The target was the antitoxin SocA-like Panacea domain-containing protein from Leptospira.

Target sequence: MEKLLEVISFILQKSPNGRDRLSLSKLIYYSDGVYFQKNAKLITNQTYIHLEDSPCALDLQSALLHLRKNGLIDIHPRLTEKGISGFQIVWTGEPGEEAVDLNRQEKRIIRKVLENFKNAVYDENRVYPNLYENYIISPLFAEIPFSMDTLNTKIHFFKRKTLLNISGKIFKVLFSE

Starting minibinder sequence: MTEEEFEKKLLDLGFSSKAAKRGAKIYKELVKITKDEKKAKKIFGLIAAEAAEEENLEPPDEI

This is the structural model for those sequences.
């Protein structure tokens, strides 16, 4: 968890207008994924889950609640002319504090991921096609594997991918009542 | 934890009766998928937070 807090803190401090939850979740995954491609281990050591709209670190919600409880982030509605339009996560800790427990390579990789997504975090399959595929082929709500051996595992169930999308929408009904 | 215990926990957190019943069923399915109750709770928290944001509601507290 501690490294996850550092990665979140680093990303948000580099994001002056803040980030929504979906954007943050993706940036953490792709930062860890790029690091894994070079080092065969993750920065955060997180387990990633295939959520319907993003790959997501298992401890993301706990990490965000911890940071907010300690006054390091704020989560507030984005107000528009027509009311609330989503939520922003904004760094509110000490200005100029860098992620102290991230090493030079970790910081460089995260910065590169932020730069590659600067205009469109939604363009994952164009920017990082192998990491996007790794997330997409995993079953819904299952762990997304990180292994050089899984890159050679051929799990191509087009039918299965379709079923996952339907199932994910069913699980989203929880609050839409 | 049992489905009934999880439902009560959701009620204590302020979920409606209907949402608590649905949430407990989702939790039960997550336990089947993960074979790990602690992991299932964490995944439920992620789902609930995502769903709350889609409805322009503040994410719920930790479960």
């Amino acid at each position: 968890m501690e490294k996850l807090l550092e990665v979140i803190s680093f990303i948000l401090q580099k994001s002056p207008n803040g980030r929504d939850r979906l954007s943050l979740s993706k940036l953490i995954y792709y930062s860890d994924g790029v690091y894994f491609q070079k080092n065969a281990k993750l920065i955060t050591n997180q387990t990633y889950i295939h959520l319907e709209d993003s790959p997501c670190a298992l401890d993301l919600q706990s990490a965000l609640l911890h940071l907010r409880k300690n006054g390091l982030i704020d989560i507030h509605p984005r107000l528009t002319e027509k009311g609330i339009s989503g939520f922003q996560i904004v760094w509110t800790g000490e200005p100029g504090e860098e992620a102290v427990d991230l090493n030079r390579q970790e910081k460089r990789i995260i910065r590169k991921v932020l730069e590659n997504f600067k205009n469109a975090v939604y363009d994952e399959n164009r920017v990082y096609p192998n990491l996007y595929e790794n997330y997409i082929i995993s079953p819904l709500f299952a762990e997304i594997p990180f292994s050089m051996d899984t890159l050679n595992t051929k799990i191509h169930f087009f039918k299965r991918k379709t079923l996952l999308n339907i199932s994910g929408k069913i699980f989203k009904v929880l609050f839409s009542e | 934890m049992t489905e009934e215990e999880f439902e009560k926990k959701l009620l204590d957190l302020g979920f409606s009766s209907k949402a608590a019943k649905r949430g407990a069923k989702i939790y039960k399915e997550l336990v089947k998928i993960t074979k790990d109750e602690k992991k299932a709770k964490k995944i439920f928290g992620l789902i609930a937070a995502e769903a709350a944001e889609e409805e322009n509601l503040e994410p719920p507290d930790e479960i």

All structures and outcomes below came from computational prediction, and none was measured in an experiment.

## Variant 1: E58Q and E62K

Binder loop residue E58 formed a salt bridge with target R68 and rested on F87, while binder E62 hydrogen-bonded to target S62 and contacted L65. Together, E58Q and E62K reduced predicted binding. Q58 hydrogen-bonded to R68, but K62 made no lasting contact. This variant alone could not separate the two effects.

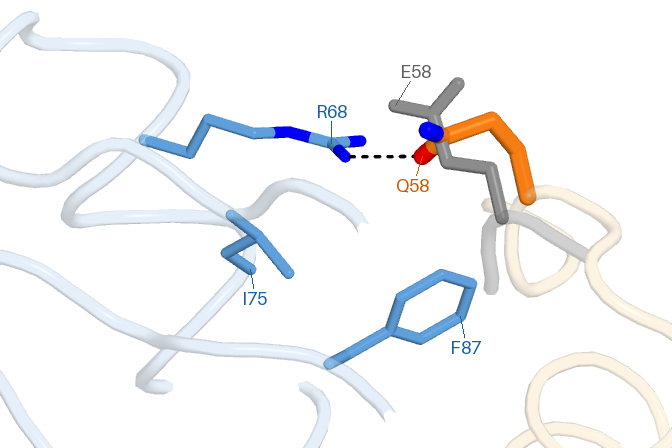
E58Q near target R68, I75 and F87, with the old side chain in gray, the new one in orange and target residues in blue. These views use one predicted model apiece and draw its polar contacts as dashes; the description keeps to bonds found in a majority of the models.

## Variant 2: E62K

E62K alone replaced the glutamate beside target S62 and L65. The variant underperformed the baseline in silico. K62 lost the hydrogen bond and only grazed L65. A positive charge may be unwelcome near this target helix, which also carries R68.

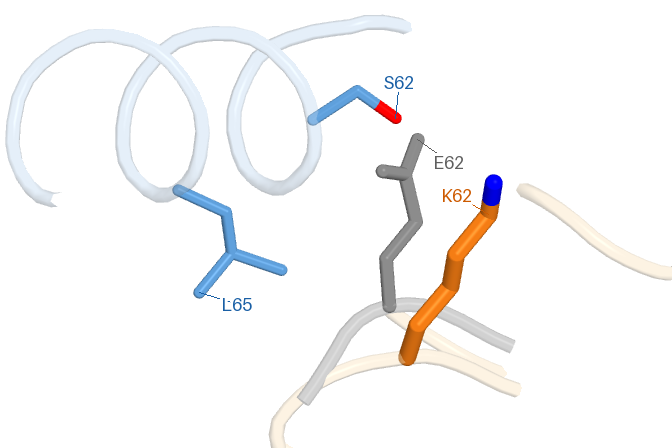
E62K near target S62 and L65.

## Variant 3: E58Q

E58Q alone neutralized the salt-bridge partner of target R68. Predicted binding was essentially unchanged, and the edit was not kept. Q58 still rested on target F87. The salt bridge thus appeared dispensable, pointing to E62K as the main liability in variant 1.

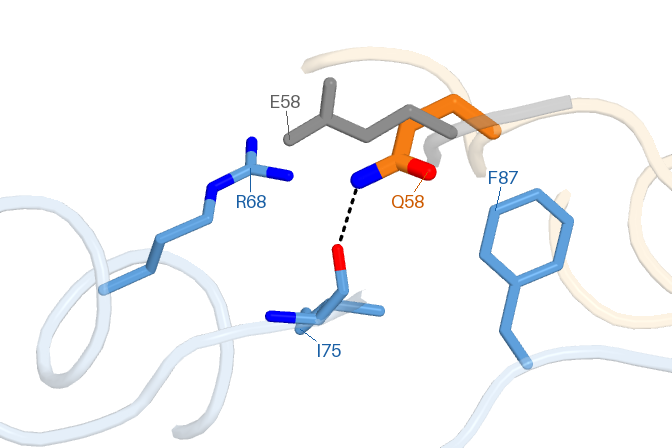
E58Q near target R68, I75 and F87.

## Variant 4: I47V

I47, in binder helix 3, lay against target F141. Shortening it to valine was predicted to strengthen binding, and the variant became the baseline. V47 contacted target F171, while binder F15 and A19 reached target L174 and binder I33 reached F141. The smaller side chain may have let the hydrophobic surfaces settle together.

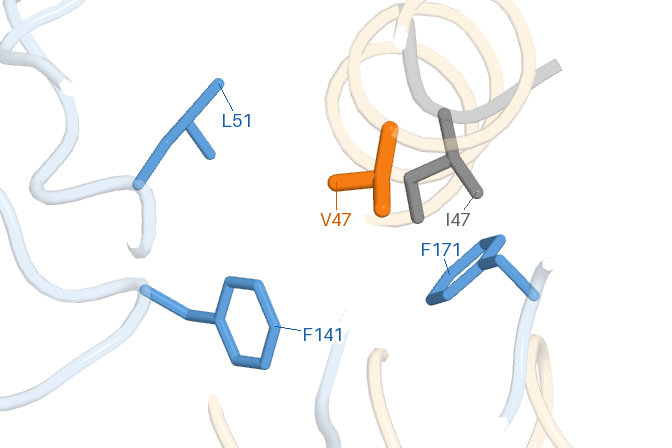
I47V near target L51, F141 and F171.

## Variant 5: F15W and E55N

Binder loop residue F15 lay on target L174 and F175, and E55, in helix 3, brushed target K172. With F15W and E55N, predicted binding improved greatly, and both edits were carried forward. W15 covered the same residues with a larger ring. N55 hydrogen-bonded to the K172 backbone and contacted F175, and binder R22 gained a hydrogen bond to the target V173 backbone. The pair probably secured the target's C-terminal segment, although neither edit was tested alone.

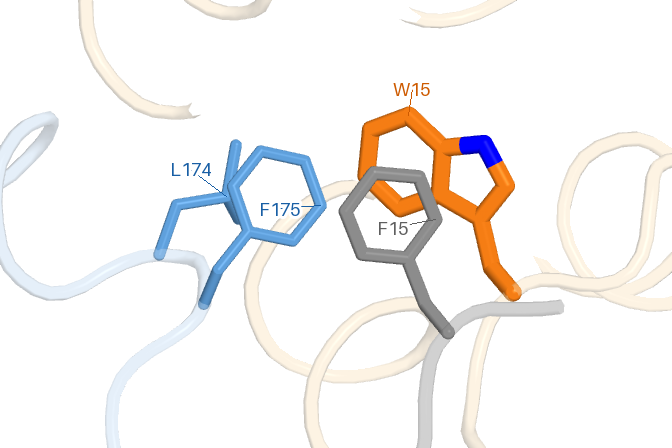
F15W near target L174 and F175.

## Variant 6: V47F

Binder V47, which contacted target F171, was enlarged to phenylalanine. The variant was expected to be a much weaker binder. F47 touched target F141, I170, F171 and L174, but binder E29 and I33 lost their contacts with target I166 and F141. As valine had also surpassed isoleucine, space here seemed limited, and the ring may have wedged neighboring surfaces apart.

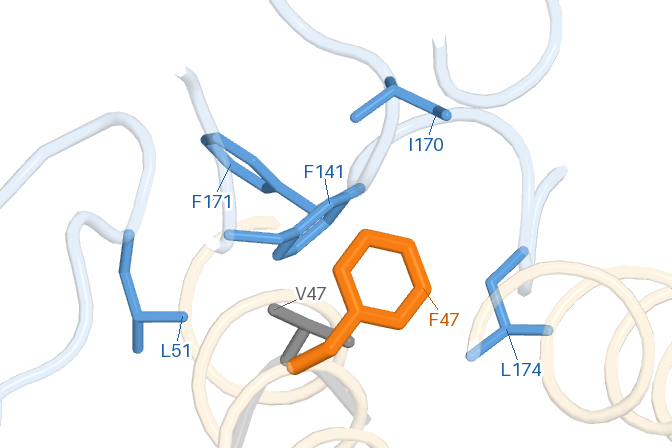
V47F near target L51, F141, I170, F171 and L174.

## Variant 7: A49K

A49, in binder helix 3, sat against target Q61. Lysine at this position sharply reduced predicted binding. K49 touched target R21 and Q61, while binder I26, I43 and L46 lost hydrophobic contacts. A long, positive side chain beside an arginine probably disturbed the seating of the helix.

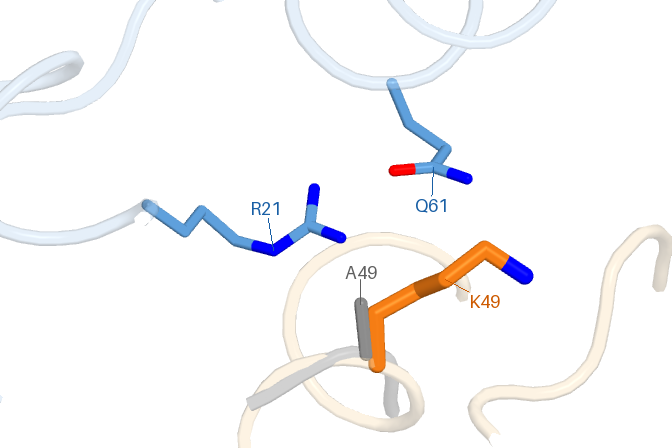
A49K near target R21 and Q61.

## Variant 8: I26K

I26K placed a charge in binder helix 2, where isoleucine contacted target F171. The variant performed about as well as the baseline in silico and was not retained. K26 still touched F171, presumably because the hydrocarbon portion of lysine could stand in for isoleucine.

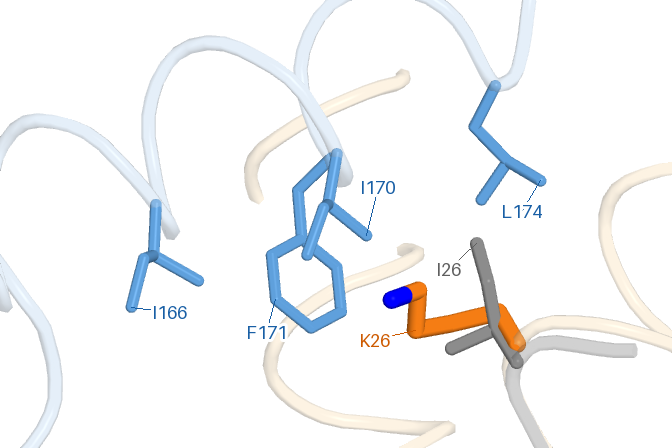
I26K near target I166, I170, F171 and L174.

## Variant 9: F44E

F44, in binder helix 3, made only marginal contact with target L174. Glutamate here was predicted to weaken binding severely. E44 scarcely reached target F171, and binder R22 lost its hydrogen bonds to the backbone of target V173 and S176. Direct contacts at position 44 did not explain the loss; F44 may instead have supported the binder's own hydrophobic core.

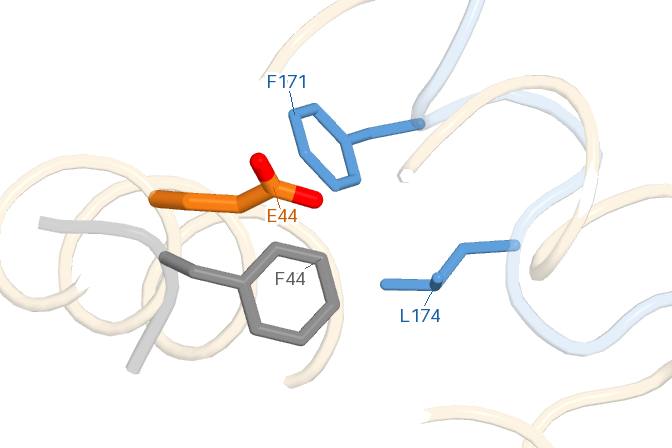
F44E near target F171 and L174.

## Variant 10: E29M and D61S

Binder E29, in helix 2, touched target I166, and loop residue D61 grazed target L65. E29M with D61S left predicted binding about level, so the baseline stood. M29 contacted target F171, and S61 remained marginal. Both positions appeared peripheral, although opposing effects could not be excluded.

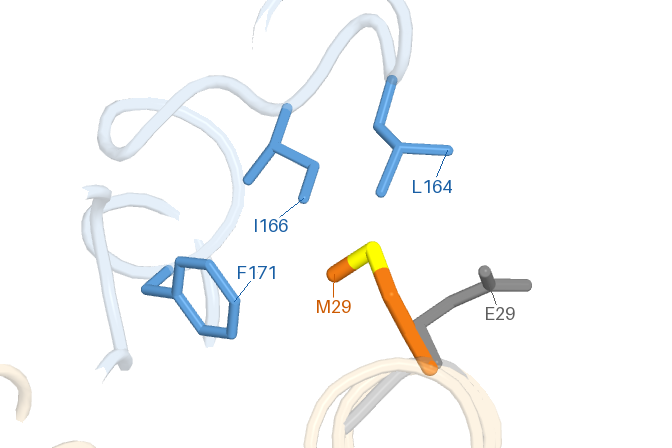
E29M near target L164, I166 and F171.

## Variant 11: I43V and L57E

Binder I43, in helix 3, contacted target I49 and F141, and loop residue L57 lay on target F175. The combination of I43V and L57E markedly underperformed in silico. V43 kept both partners, whereas E57 left F175 and only brushed target F87. Binder W15 and R22 also stopped packing against target L174. A charge beside aromatic residues was a plausible cause, but the smaller valine may have contributed.

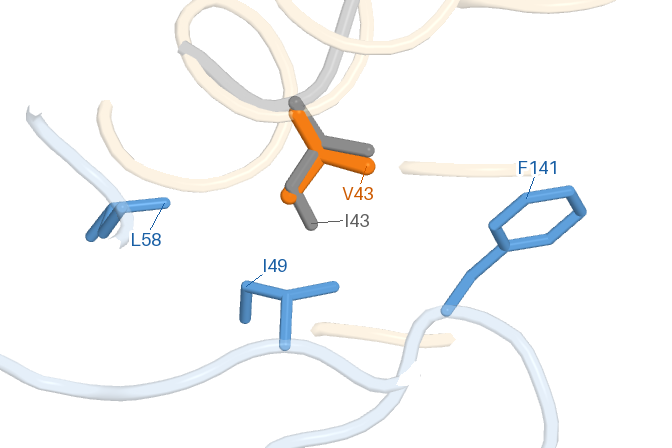
I43V near target I49, L58 and F141.

## Variant 12: L57I

L57I exchanged the binder leucine on target F175 for its isomer. No appreciable change in binding was predicted, and leucine stayed. I57 maintained the contact, suggesting that hydrophobic character mattered more here than exact shape.

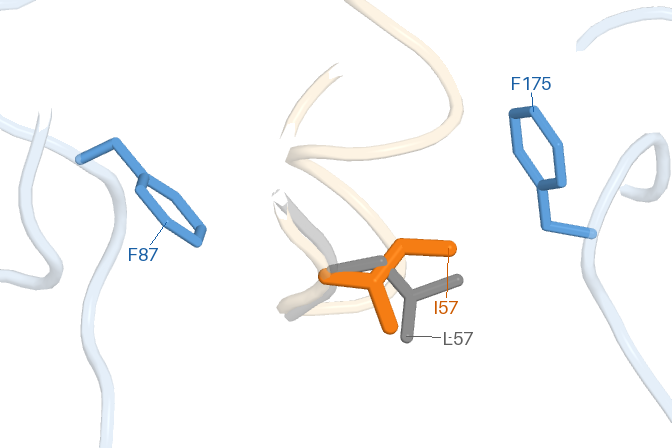
L57I near target F87 and F175.

## Variant 13: I43W

Binder I43, against target I49 and F141, was replaced with tryptophan. Predicted binding fell steeply. W43 retained both partners, but binder L30 and I33 lost contact with F141. The bulky ring probably crowded a site that several binder side chains shared.

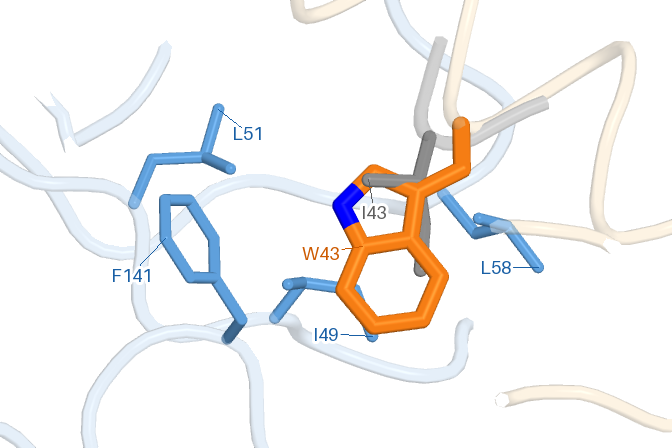
I43W near target I49, L51, L58 and F141.

## Variant 14: E50R and E62D

Binder E50, in helix 3, lightly touched target R21 and L51, and E62 hydrogen-bonded to target S62. E50R with E62D was expected to bind about as strongly as the baseline, and neither edit was kept. R50 formed a salt bridge with target D53 and contacted F171, while D62 lay on target L65 without the hydrogen bond. The new salt bridge either added little or was offset by losses.

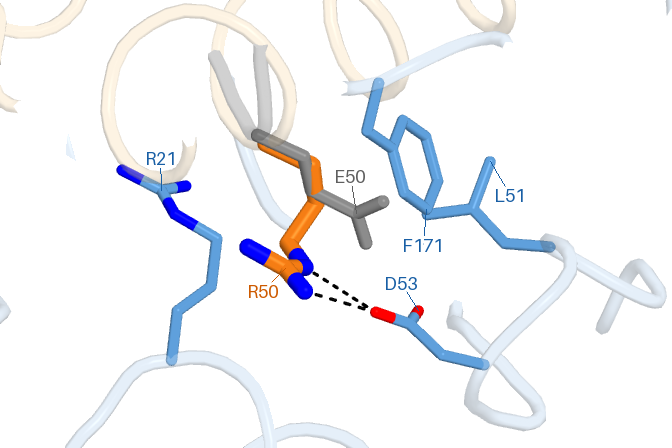
E50R near target R21, L51, D53 and F171.

## Variant 15: I43W and L46Y

Binder I43 contacted target I49 and F141, and L46, one helical turn away, nestled among target L51, C56, L58, L60 and Q61. I43W with L46Y fell far below the baseline in silico. No reliable bound arrangement emerged, so contacts could not be assigned. The two rings may have overfilled the interface, but I43W had been damaging by itself, leaving the role of L46Y uncertain.

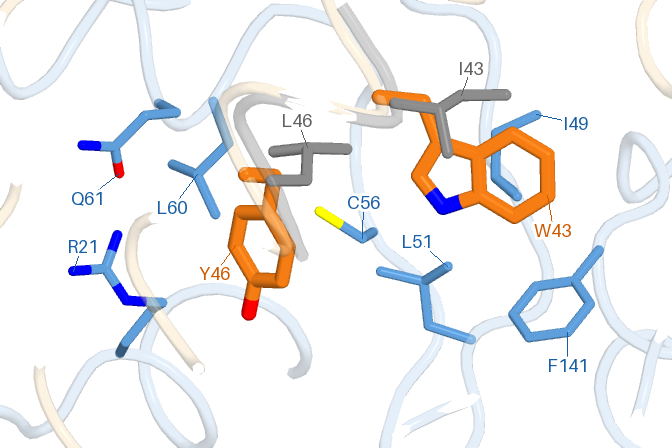
L46Y and I43W near target R21, I49, L51, C56, L60, Q61 and F141.

## Variant 16: R22M

R22, in binder helix 2, hydrogen-bonded to the backbone of target V173 and S176 and lay against L174. Methionine was predicted to weaken binding substantially. M22 preserved the L174 contact but could not supply the hydrogen bonds, and binder A19 and A51 lost contact with target F175. The arginine's guanidinium group probably held the target's C-terminal segment in place.

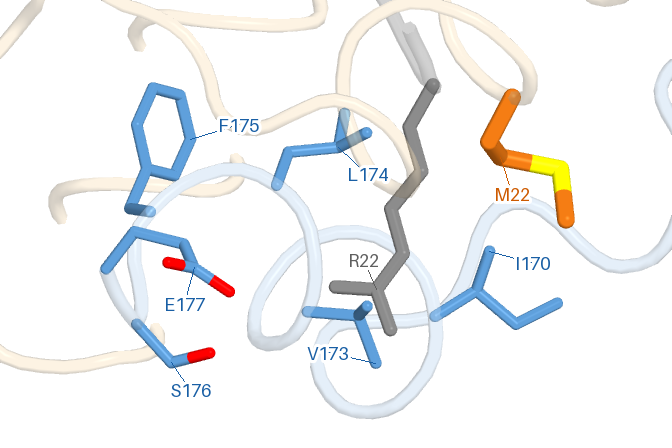
R22M near target I170, V173, L174, F175, S176 and E177.

## Variant 17: E50F

E50F put an aromatic ring where the binder's glutamate skimmed target R21 and L51. The variant outperformed the baseline in silico and replaced it. F50 packed against target R21, L22, L51, C56 and F171, apparently filling a largely hydrophobic pocket that glutamate had left underused. Binder E62 lost its hydrogen bond to target S62, again suggesting that this bond was not essential.

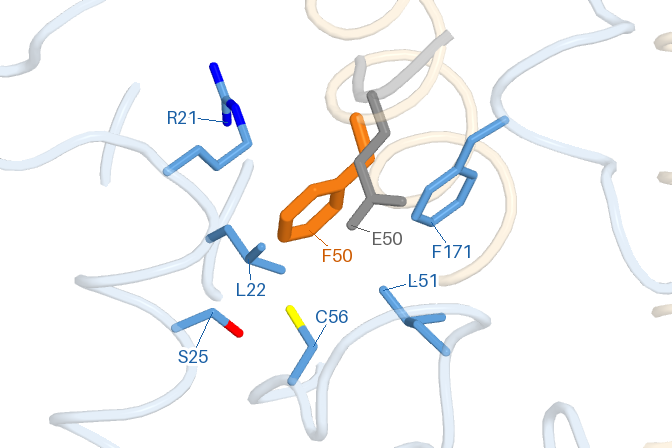
E50F near target R21, L22, S25, L51, C56 and F171.

## Variant 18: R22K and F50M

Binder R22 hydrogen-bonded to the backbone of target V173, L174 and S176, and F50 occupied the pocket between target R21 and F171. R22K with F50M was expected to give a far weaker binder. K22 made only glancing contacts, and M50 retained just R21. Lysine lacks arginine's spread of hydrogen-bond donors and methionine lacks the broad ring, so either edit, or both, could have been responsible.

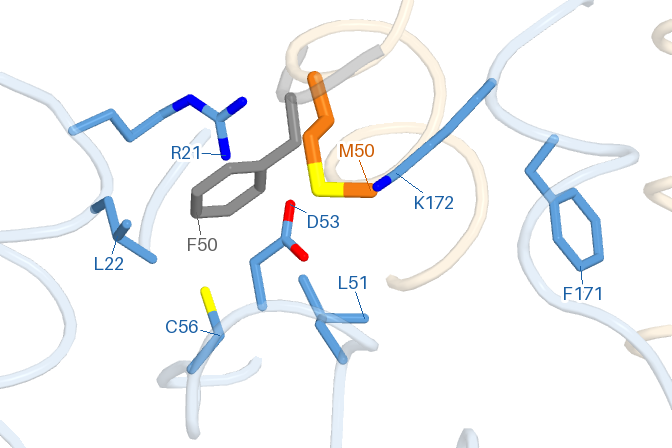
F50M near target R21, L22, L51, D53, C56, F171 and K172.

## Final design and target preferences

The best design was variant 17, carrying F15W, I47V, E50F and E55N. Its interface was modelled with confidence, and it far outperformed the starting design in silico.

Final sequence: MTEEEFEKKLLDLGWSSKAAKRGAKIYKELVKITKDEKKAKKIFGLVAAFAAEENNLEPPDEI

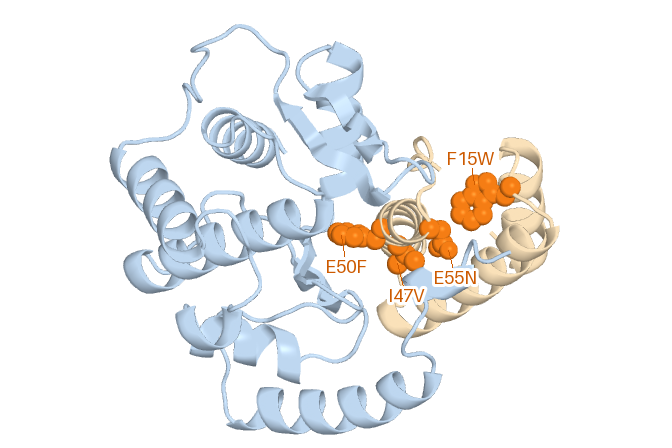
The final complex, with the target in pale blue, the binder in pale orange and the side chains changed from the start as orange spheres.

The predictions favored a closely fitted hydrophobic face on binder helix 3: medium aliphatic residues at 43 and 46 against target I49, L51, L58 and F141, a small valine at 47, alanine at 49, and phenylalanine at 50 in the pocket lined by target L22, L51, C56 and F171. At the target's C-terminal segment, they favored arginine at binder position 22 for backbone hydrogen bonds, W15 and N55 as a pair, and leucine or isoleucine at 57 against target F175.

They disfavored large rings at binder positions 43 and 47, lysine at 49 or 62, glutamate in place of F44, and replacement of R22. Positions 26, 29, 58 and 61 tolerated the edits tried. Overall, predicted binding benefited from matching side-chain size to the available space and engaging the target backbone, while additional contacts or a salt bridge did not by themselves ensure a gain.